# Substitutions in an antibody Fv directed at a TfoX N-terminal domain

The target was a TfoX N-terminal domain-containing protein from Dehalogenimonas.

Target sequence: MKWEKCSTELSATLAAATAGSPAQKRMMFGCPAYFINDNMVTGVHQSNIILRLSEADRRSMFKEFDEAAPFEPFSGRSMKEYLALPAVVSDNSTVFQSWLSKAFG

Starting Fv, numbered sequentially along each chain: VH: EVQLVESGGGLVRPGRSLRLSCTVSGFAVRHLTISWVRQAPGKGLEWISFIKIKKYGGTKEYAASVKGRFTISRDDSKNIAYLQMNSLKTEDTAVYYCTRLFRNQTDDYISWSVGVWGQGTTVTVSS VL: DIQMTQSPSSLSASVGDRVTITCRTSQDIGNNLAWYQQKPGKAPKLLIFDATSLQTGVPSRFSGSGSGTVFTLTISSLQPEDFAAYYCQQSTGGTITFGQGTRLEIK

Here is the predicted structure of the unmutated complex.
Amino acid sequence: MKWEKCSTELSATLAAATAGSPAQKRMMFGCPAYFINDNMVTGVHQSNIILRLSEADRRSMFKEFDEAAPFEPFSGRSMKEYLALPAVVSDNSTVFQSWLSKAFG
Amino acid sequence: EVQLVESGGGLVRPGRSLRLSCTVSGFAVRHLTISWVRQAPGKGLEWISFIKIKKYGGTKEYAASVKGRFTISRDDSKNIAYLQMNSLKTEDTAVYYCTRLFRNQTDDYISWSVGVWGQGTTVTVSS
Amino acid sequence: DIQMTQSPSSLSASVGDRVTITCRTSQDIGNNLAWYQQKPGKAPKLLIFDATSLQTGVPSRFSGSGSGTVFTLTISSLQPEDFAAYYCQQSTGGTITFGQGTRLEIK
């Protein structure tokens, strides 16, 4: 199995974006993940930022961004509540902050 | 917000060719599923073609009425989508809309709706 | 090929009326149905997707219902701006088809 390295750029982006939030940082397989009450709210997996979103917000993301995908940390196993953000979202600070706020809400 | 502006319409004789352009702003075209819909005078809407993003193979689909004659494409460097219309017939006379599709995805399925529409460009095929 | 048949083809109604437009499909398409409004000389506008979901910015007097092969668009209290053509649309099987349209006119 090919193992991909955690993006240091995305890790730094997410650290800055979550500064001052109530989330607790944990390292998961070498990547930062941020938890509230033992539930991951956001984190980095390889080359993607991961968000926990409501069903309605996930549907909106898929509708707006064709490159959005369900989060599949293991081949063929998706984590239903989570999305892997495409680069078109995570590279746009305003768009990213808007979606990140939904994950904390 | 995504904005779409069509150009290249006009009067053309049967059997000739015409290329429509769709200039995209507010988003890069390489990230959008682009589609064309036409409407003949006094008639309803007819879907023509779409092109998916590269992540999904850049797949192109065509309505039976135009398959083999029309080609959809895009130029990511210019942020433009195209509809090449060859072997035009009088029944191709219509307003042509460039559109962006919305992907409506649930756990069980994916469907498409036409979420963003341009203003349209008129093609008249007449001798 | 999935056939989409709208009824009625046209109807006349007054401001304040409740109006229902029906779309029938030749095959079961689940929820895979959208509704559009088109005013004269303008591009169409998405109203409803996935049979019942209201598109952002669409007034709540519009609603969609149905599944499978029979679908309805309802306008609960017509406003002057609602007099337009209405179209249903499906995307099952990798292609897109529209119904033939319903023209809603002032009585």

All structures and binding changes were predicted by computation rather than measured in the laboratory.

## Heavy R103T/Q105G

In CDR-H3, heavy R103 hydrogen-bonded to the backbone of target K63, D66 and A68 and lay against D66, while heavy Q105 rested on target F62. With R103T/Q105G, predicted binding deteriorated sharply relative to the starting design, which remained the working design. No reliable pose emerged, and the loss could not be assigned to either substitution.

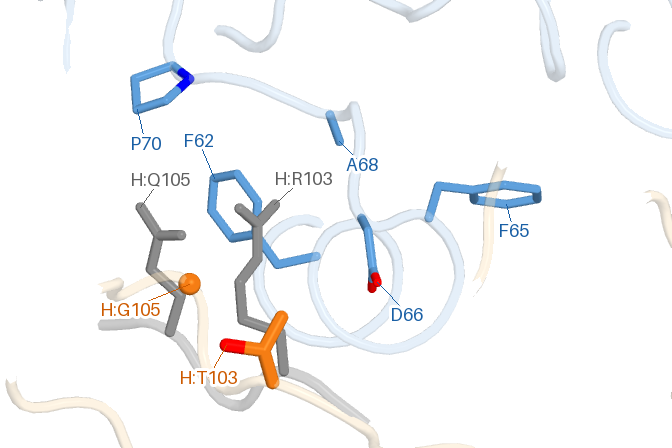
Heavy R103T/Q105G laid onto the earlier pose near target F62, F65, D66, A68 and P70, with old side chains gray, new ones orange and target residues blue. Each close-up shows one of several predicted models, with close polar atoms joined by dashes; a bond that most other predictions lack is treated as absent in the text.

## Heavy I53V

Heavy I53, in CDR-H2, packed against target D66 and E67. After I53V, predicted affinity was about level with the working design, which was retained. Valine kept these contacts, suggesting that isoleucine's extra carbon was dispensable. Elsewhere, heavy D107 gained a salt bridge to target R58.

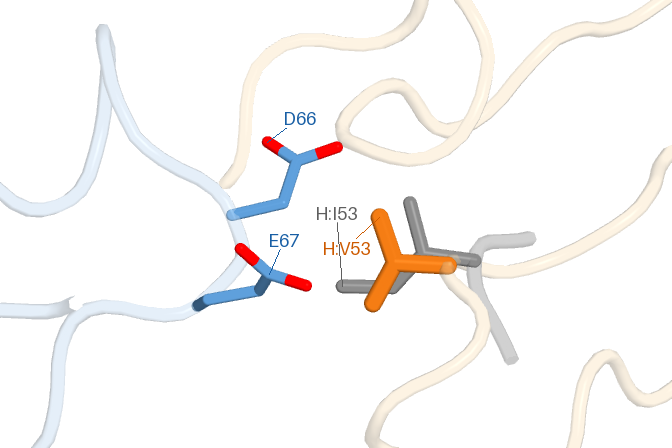
Heavy I53V beside target D66 and E67.

## Heavy F27A

The ring of heavy F27, in CDR-H1, lay against target F65 and V88. When F27A was introduced, predicted binding declined, and the variant was dropped. Its pose was uncertain, but alanine was probably too small to cover this hydrophobic patch.

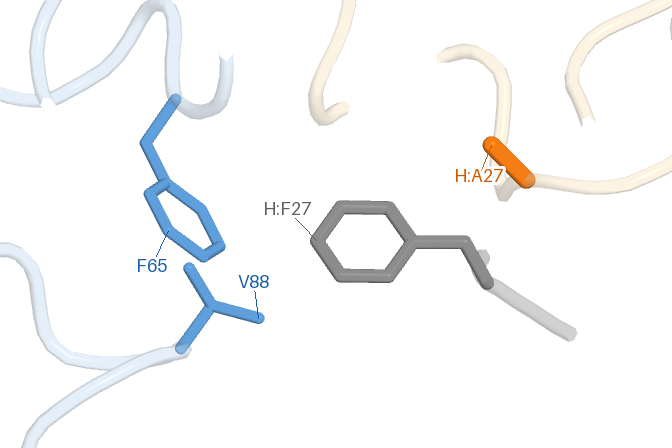
Heavy F27A beside target F65 and V88.

## Heavy Y56D/F102S

Heavy Y56, in CDR-H2, hydrogen-bonded to the backbone of target D66, and heavy F102, in CDR-H3, packed against target K63. Y56D/F102S made the Fv a looser binder in the prediction and was not kept. The variant could not be placed confidently. An aspartate near acidic target residues and the loss of the phenylalanine ring were both plausible causes.

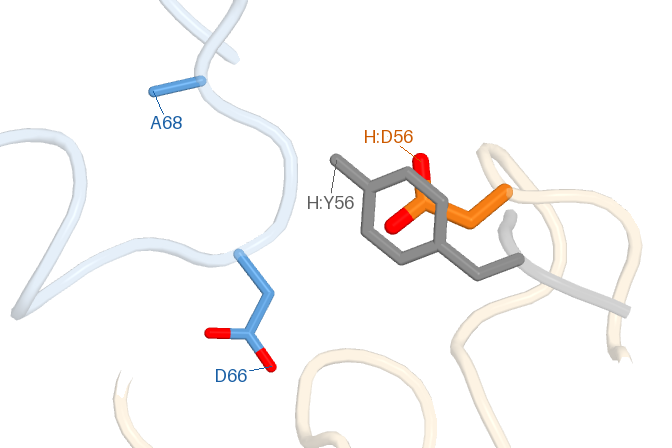
Heavy Y56D near target D66 and A68.

## Heavy R100G

Heavy R100, in CDR-H3, hydrogen-bonded to the backbone of target E64. Computed affinity fell steeply with R100G, and the working design stood. No dependable pose was found. Glycine removed a positive charge beside an acidic stretch of the target and may also have loosened the loop.

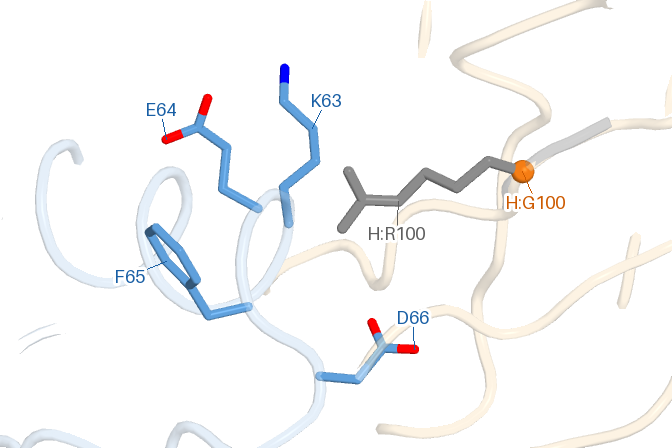
Heavy R100G laid onto the earlier pose near target K63, E64, F65 and D66.

## Light Q55E

Light Q55, in CDR-L2, formed a hydrogen bond with target K63. Predicted binding under Q55E was improved, and this variant became the working design. Glutamate turned the contact into a salt bridge, probably helping by complementing the lysine's charge with little change in shape. Heavy D107 also paired with target K80.

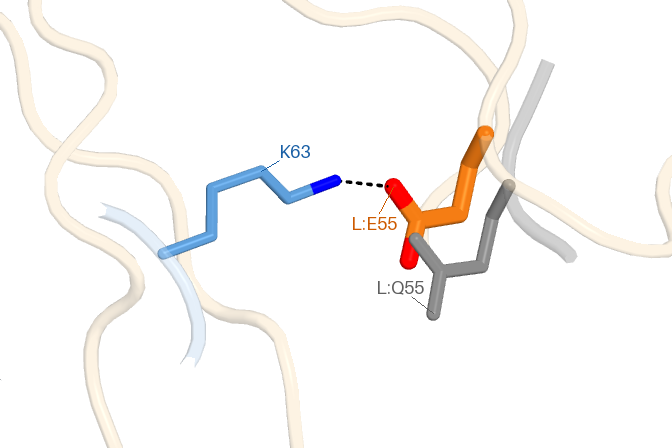
Light Q55E beside target K63.

## Heavy F102N

F102N replaced the heavy-chain ring that packed against target K63. Relative to the working design, modelled binding deteriorated severely, and the substitution was discarded. The pose was unresolved, but a small polar amide seemed a poor partner for the hydrocarbon portion of the lysine.

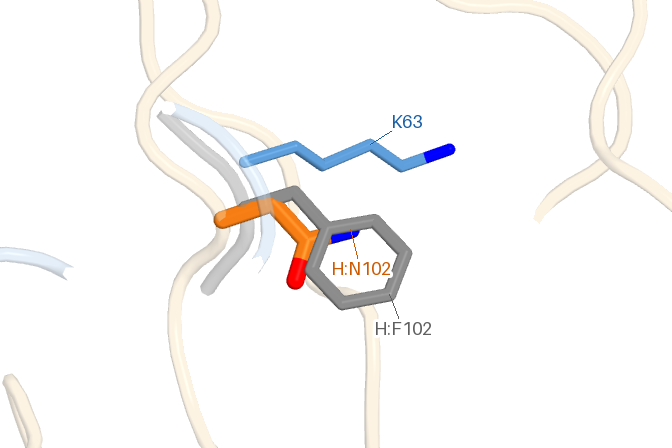
Heavy F102N beside target K63.

## Heavy G58Y/light N31S

Neither heavy G58, in CDR-H2, nor light N31, in CDR-L1, made steady contact with the target. After G58Y/N31S, the Fv showed a predicted gain in affinity, and both substitutions were carried forward.

The new residues also lacked steady contacts. Elsewhere, heavy R103 came to rest on target F62 and light framework residue F49 on target K63, while heavy D107 switched its salt bridge from target K80 to R58. The benefit may have been indirect, and neither substitution could be credited alone.

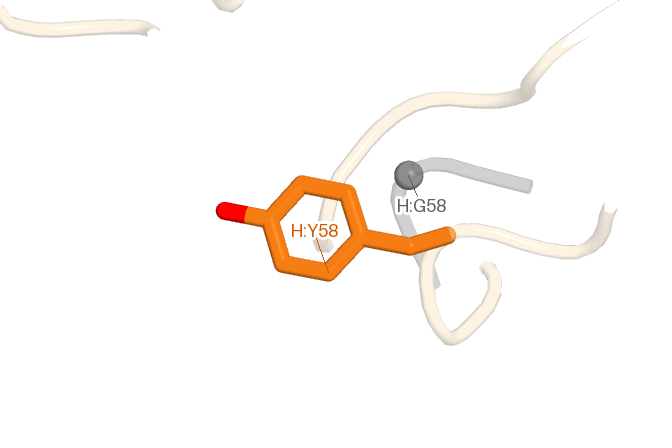
Heavy G58Y, with no target residue close enough to be drawn.

## Heavy N104H

Heavy N104, in CDR-H3, only grazed target K63. When N104H was introduced, predicted binding improved, giving a new working design. Histidine packed against the lysine, and this fuller contact from a larger, flat side chain likely explained the gain. The salt bridge between heavy D107 and target R58 disappeared.

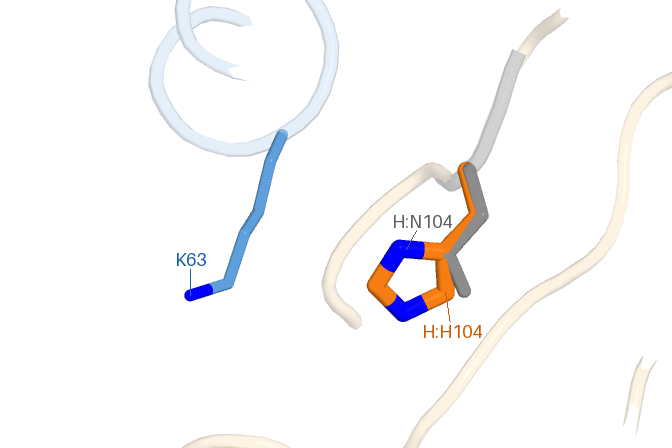
Heavy N104H beside target K63.

## Heavy R103Y

Heavy R103 now packed against target F62 and D66, shared a main-chain hydrogen bond with K63, and bonded to the backbone of F65, D66 and A68. R103Y was predicted to make a far looser binder and was rejected. No convincing pose remained. A rigid, neutral ring presumably could not reproduce the way arginine donates hydrogen bonds in several directions.

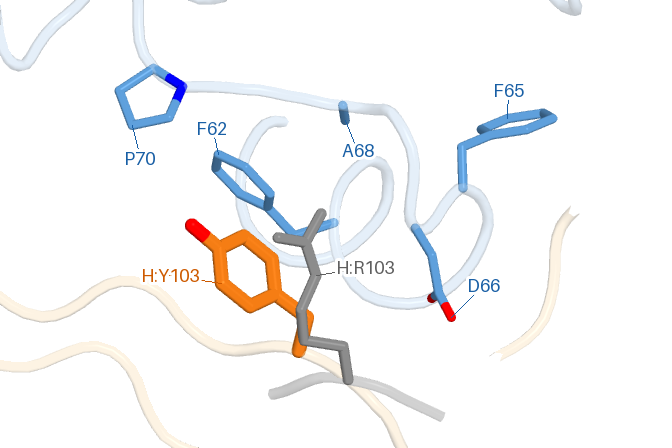
Heavy R103Y near target F62, F65, D66, A68 and P70.

## Heavy L32V

Heavy L32, in CDR-H1, made only glancing contact with target D66. Computed affinity dropped markedly with L32V, so leucine stayed.

Valine brushed target K63, E64 and D66, and its neighbours' contacts shifted. Heavy F27 lost target V88, and heavy R100 moved its backbone bond from target E64 to K63. Heavy H31 stopped packing on target E67 but gained contact with F65 and a main-chain bond to D66. Leucine may therefore have served to position the surrounding residues.

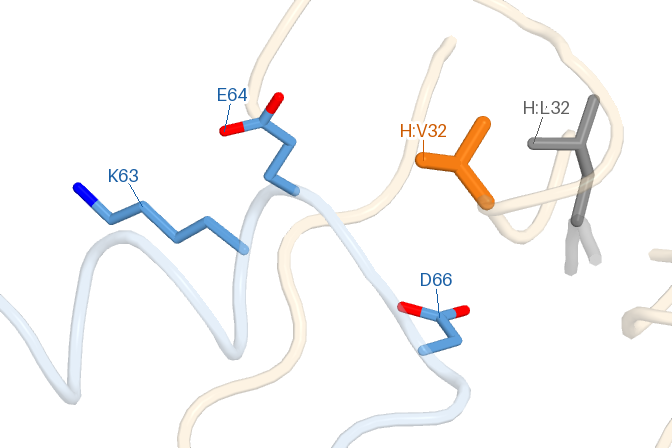
Heavy L32V near target K63, E64 and D66.

## Heavy F102G

F102G removed the heavy-chain side chain lying against target K63 altogether. Predicted binding was greatly impaired, and the working design was unchanged. Glycine scarcely reached the lysine, consistent with a need for nonpolar bulk here.

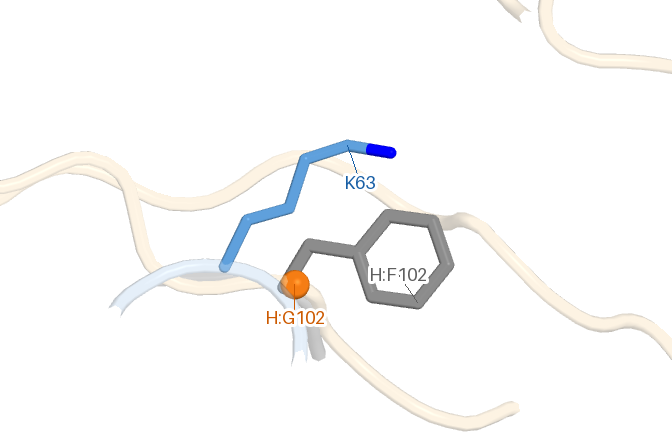
Heavy F102G beside target K63.

## Heavy F102V

F102V put a smaller hydrophobic group in place of the heavy-chain ring on target K63. Modelled binding deteriorated relative to the working design, and phenylalanine was retained. Valine still packed against the lysine, but light F49 no longer did, while heavy R100 gained a salt bridge to target D66. The loss was milder than with glycine, suggesting that valine supplied part of the surface needed.

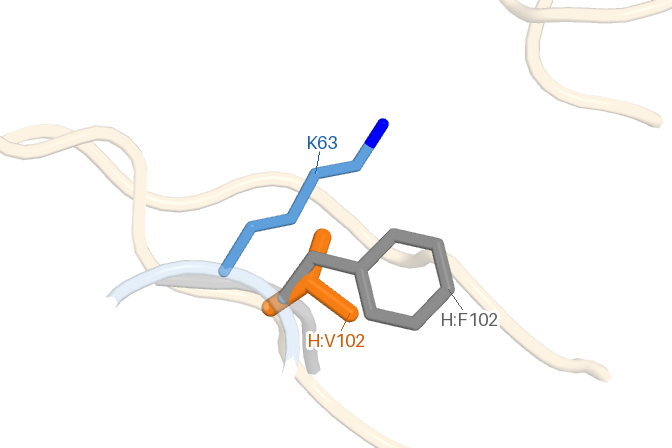
Heavy F102V beside target K63.

## Light D50Y

Light D50, in CDR-L2, formed a salt bridge with target R59. After D50Y, the Fv showed a large predicted loss in affinity, and the variant was set aside. Tyrosine found no steady partner. Light F49 lost target K63 and heavy F27 lost target V88, while heavy R100 gained a bond to the backbone of target K63. The charge pair may have anchored the wider interface.

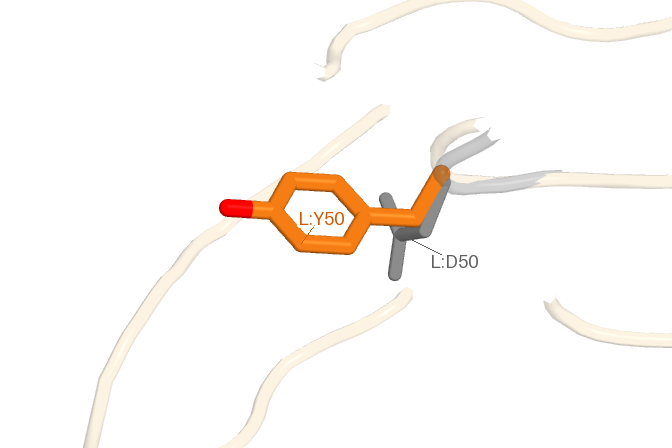
Light D50Y with the old binder laid onto the new pose and no target residue close enough to be drawn.

## Heavy R103T

R103T, now made alone, shortened the heavy-chain residue that bonded to the target backbone from K63 to A68 and packed against F62 and D66. When it was introduced, predicted binding declined, and arginine was kept. Threonine preserved the main-chain bond to target K63 and hydrogen-bonded to D66, but lost the packing and the other backbone bonds. Like tyrosine, it apparently could not match arginine's combination of reach and hydrogen-bond donors.

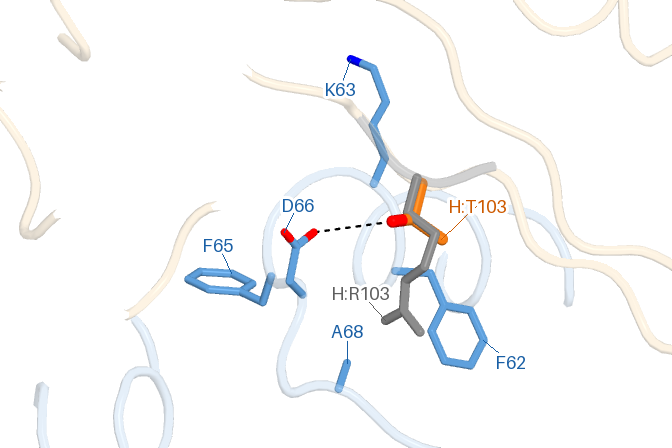
Heavy R103T near target F62, K63, F65, D66 and A68.

## Light D50L

D50L replaced the light-chain partner of target R59 with a nonpolar residue of similar size. It yielded a much looser binder in the prediction and was not adopted. The pose was uncertain, but the similar result with tyrosine pointed to the missing negative charge as the shared cause.

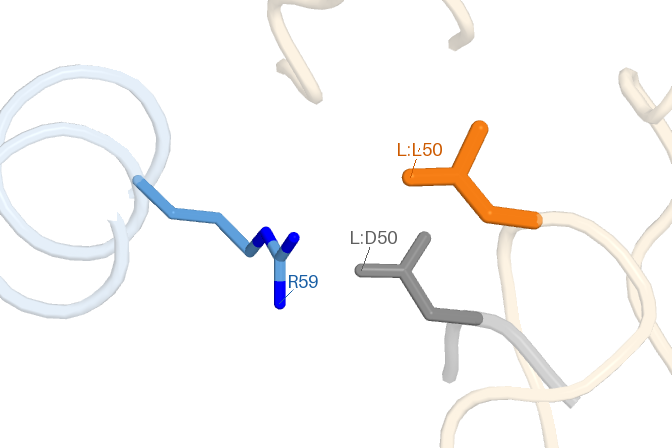
Light D50L beside target R59.

## Heavy T33I

Heavy T33, in CDR-H1, hydrogen-bonded to target D66 through both backbone and side chain. Computed affinity was essentially flat with T33I, and the working design kept threonine. Isoleucine retained the backbone bond and packed against target D66, while heavy R103 ceased to pack there. The hydroxyl thus appeared replaceable by nonpolar contact.

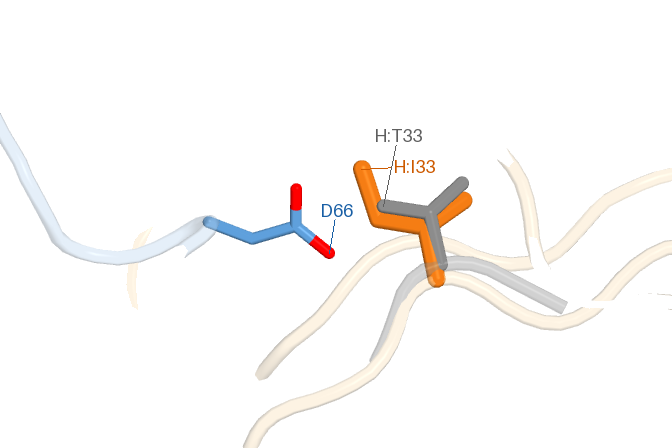
Heavy T33I beside target D66.

## The final design and the target's preferences

The best design combined heavy G58Y/N104H with light N31S/Q55E. It was predicted to bind far better than the starting Fv, although its modelled interface was only moderately confident.

Final sequence: VH: EVQLVESGGGLVRPGRSLRLSCTVSGFAVRHLTISWVRQAPGKGLEWISFIKIKKYGYTKEYAASVKGRFTISRDDSKNIAYLQMNSLKTEDTAVYYCTRLFRHQTDDYISWSVGVWGQGTTVTVSS VL: DIQMTQSPSSLSASVGDRVTITCRTSQDIGSNLAWYQQKPGKAPKLLIFDATSLETGVPSRFSGSGSGTVFTLTISSLQPEDFAAYYCQQSTGGTITFGQGTRLEIK

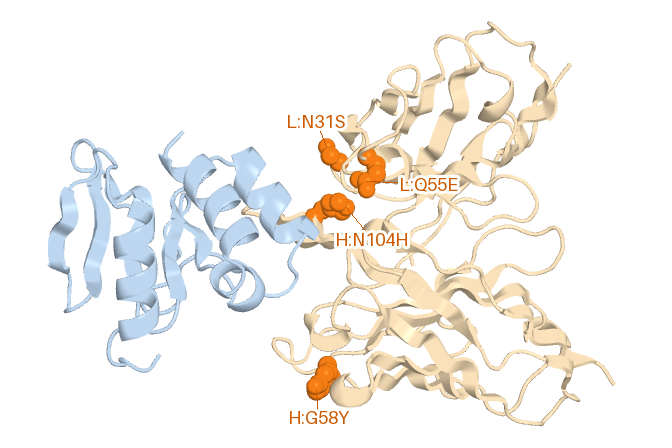
The final complex, with the target pale blue, the binder pale orange and side chains differing from the start shown as orange spheres.

The predictions favored acidic side chains at light 50 and 55, facing the helical target residues R59 and K63. They also favored rings around K63, namely phenylalanine at heavy 102 and histidine at heavy 104, joined by light F49. The backbone of the target's acidic stretch and adjoining loop, from E64 to A68, was best served by arginines at heavy 100 and 103. The hydrophobic patch at target F65 and V88 suited the large nonpolar side chain of heavy F27.

Heavy 53 tolerated valine and heavy 33 isoleucine, without predicted gain. The changes to avoid were removing the charge at light 50, replacing either arginine, shrinking heavy 27 or 102, and shortening heavy L32, which seemed to support the interface despite hardly touching the target.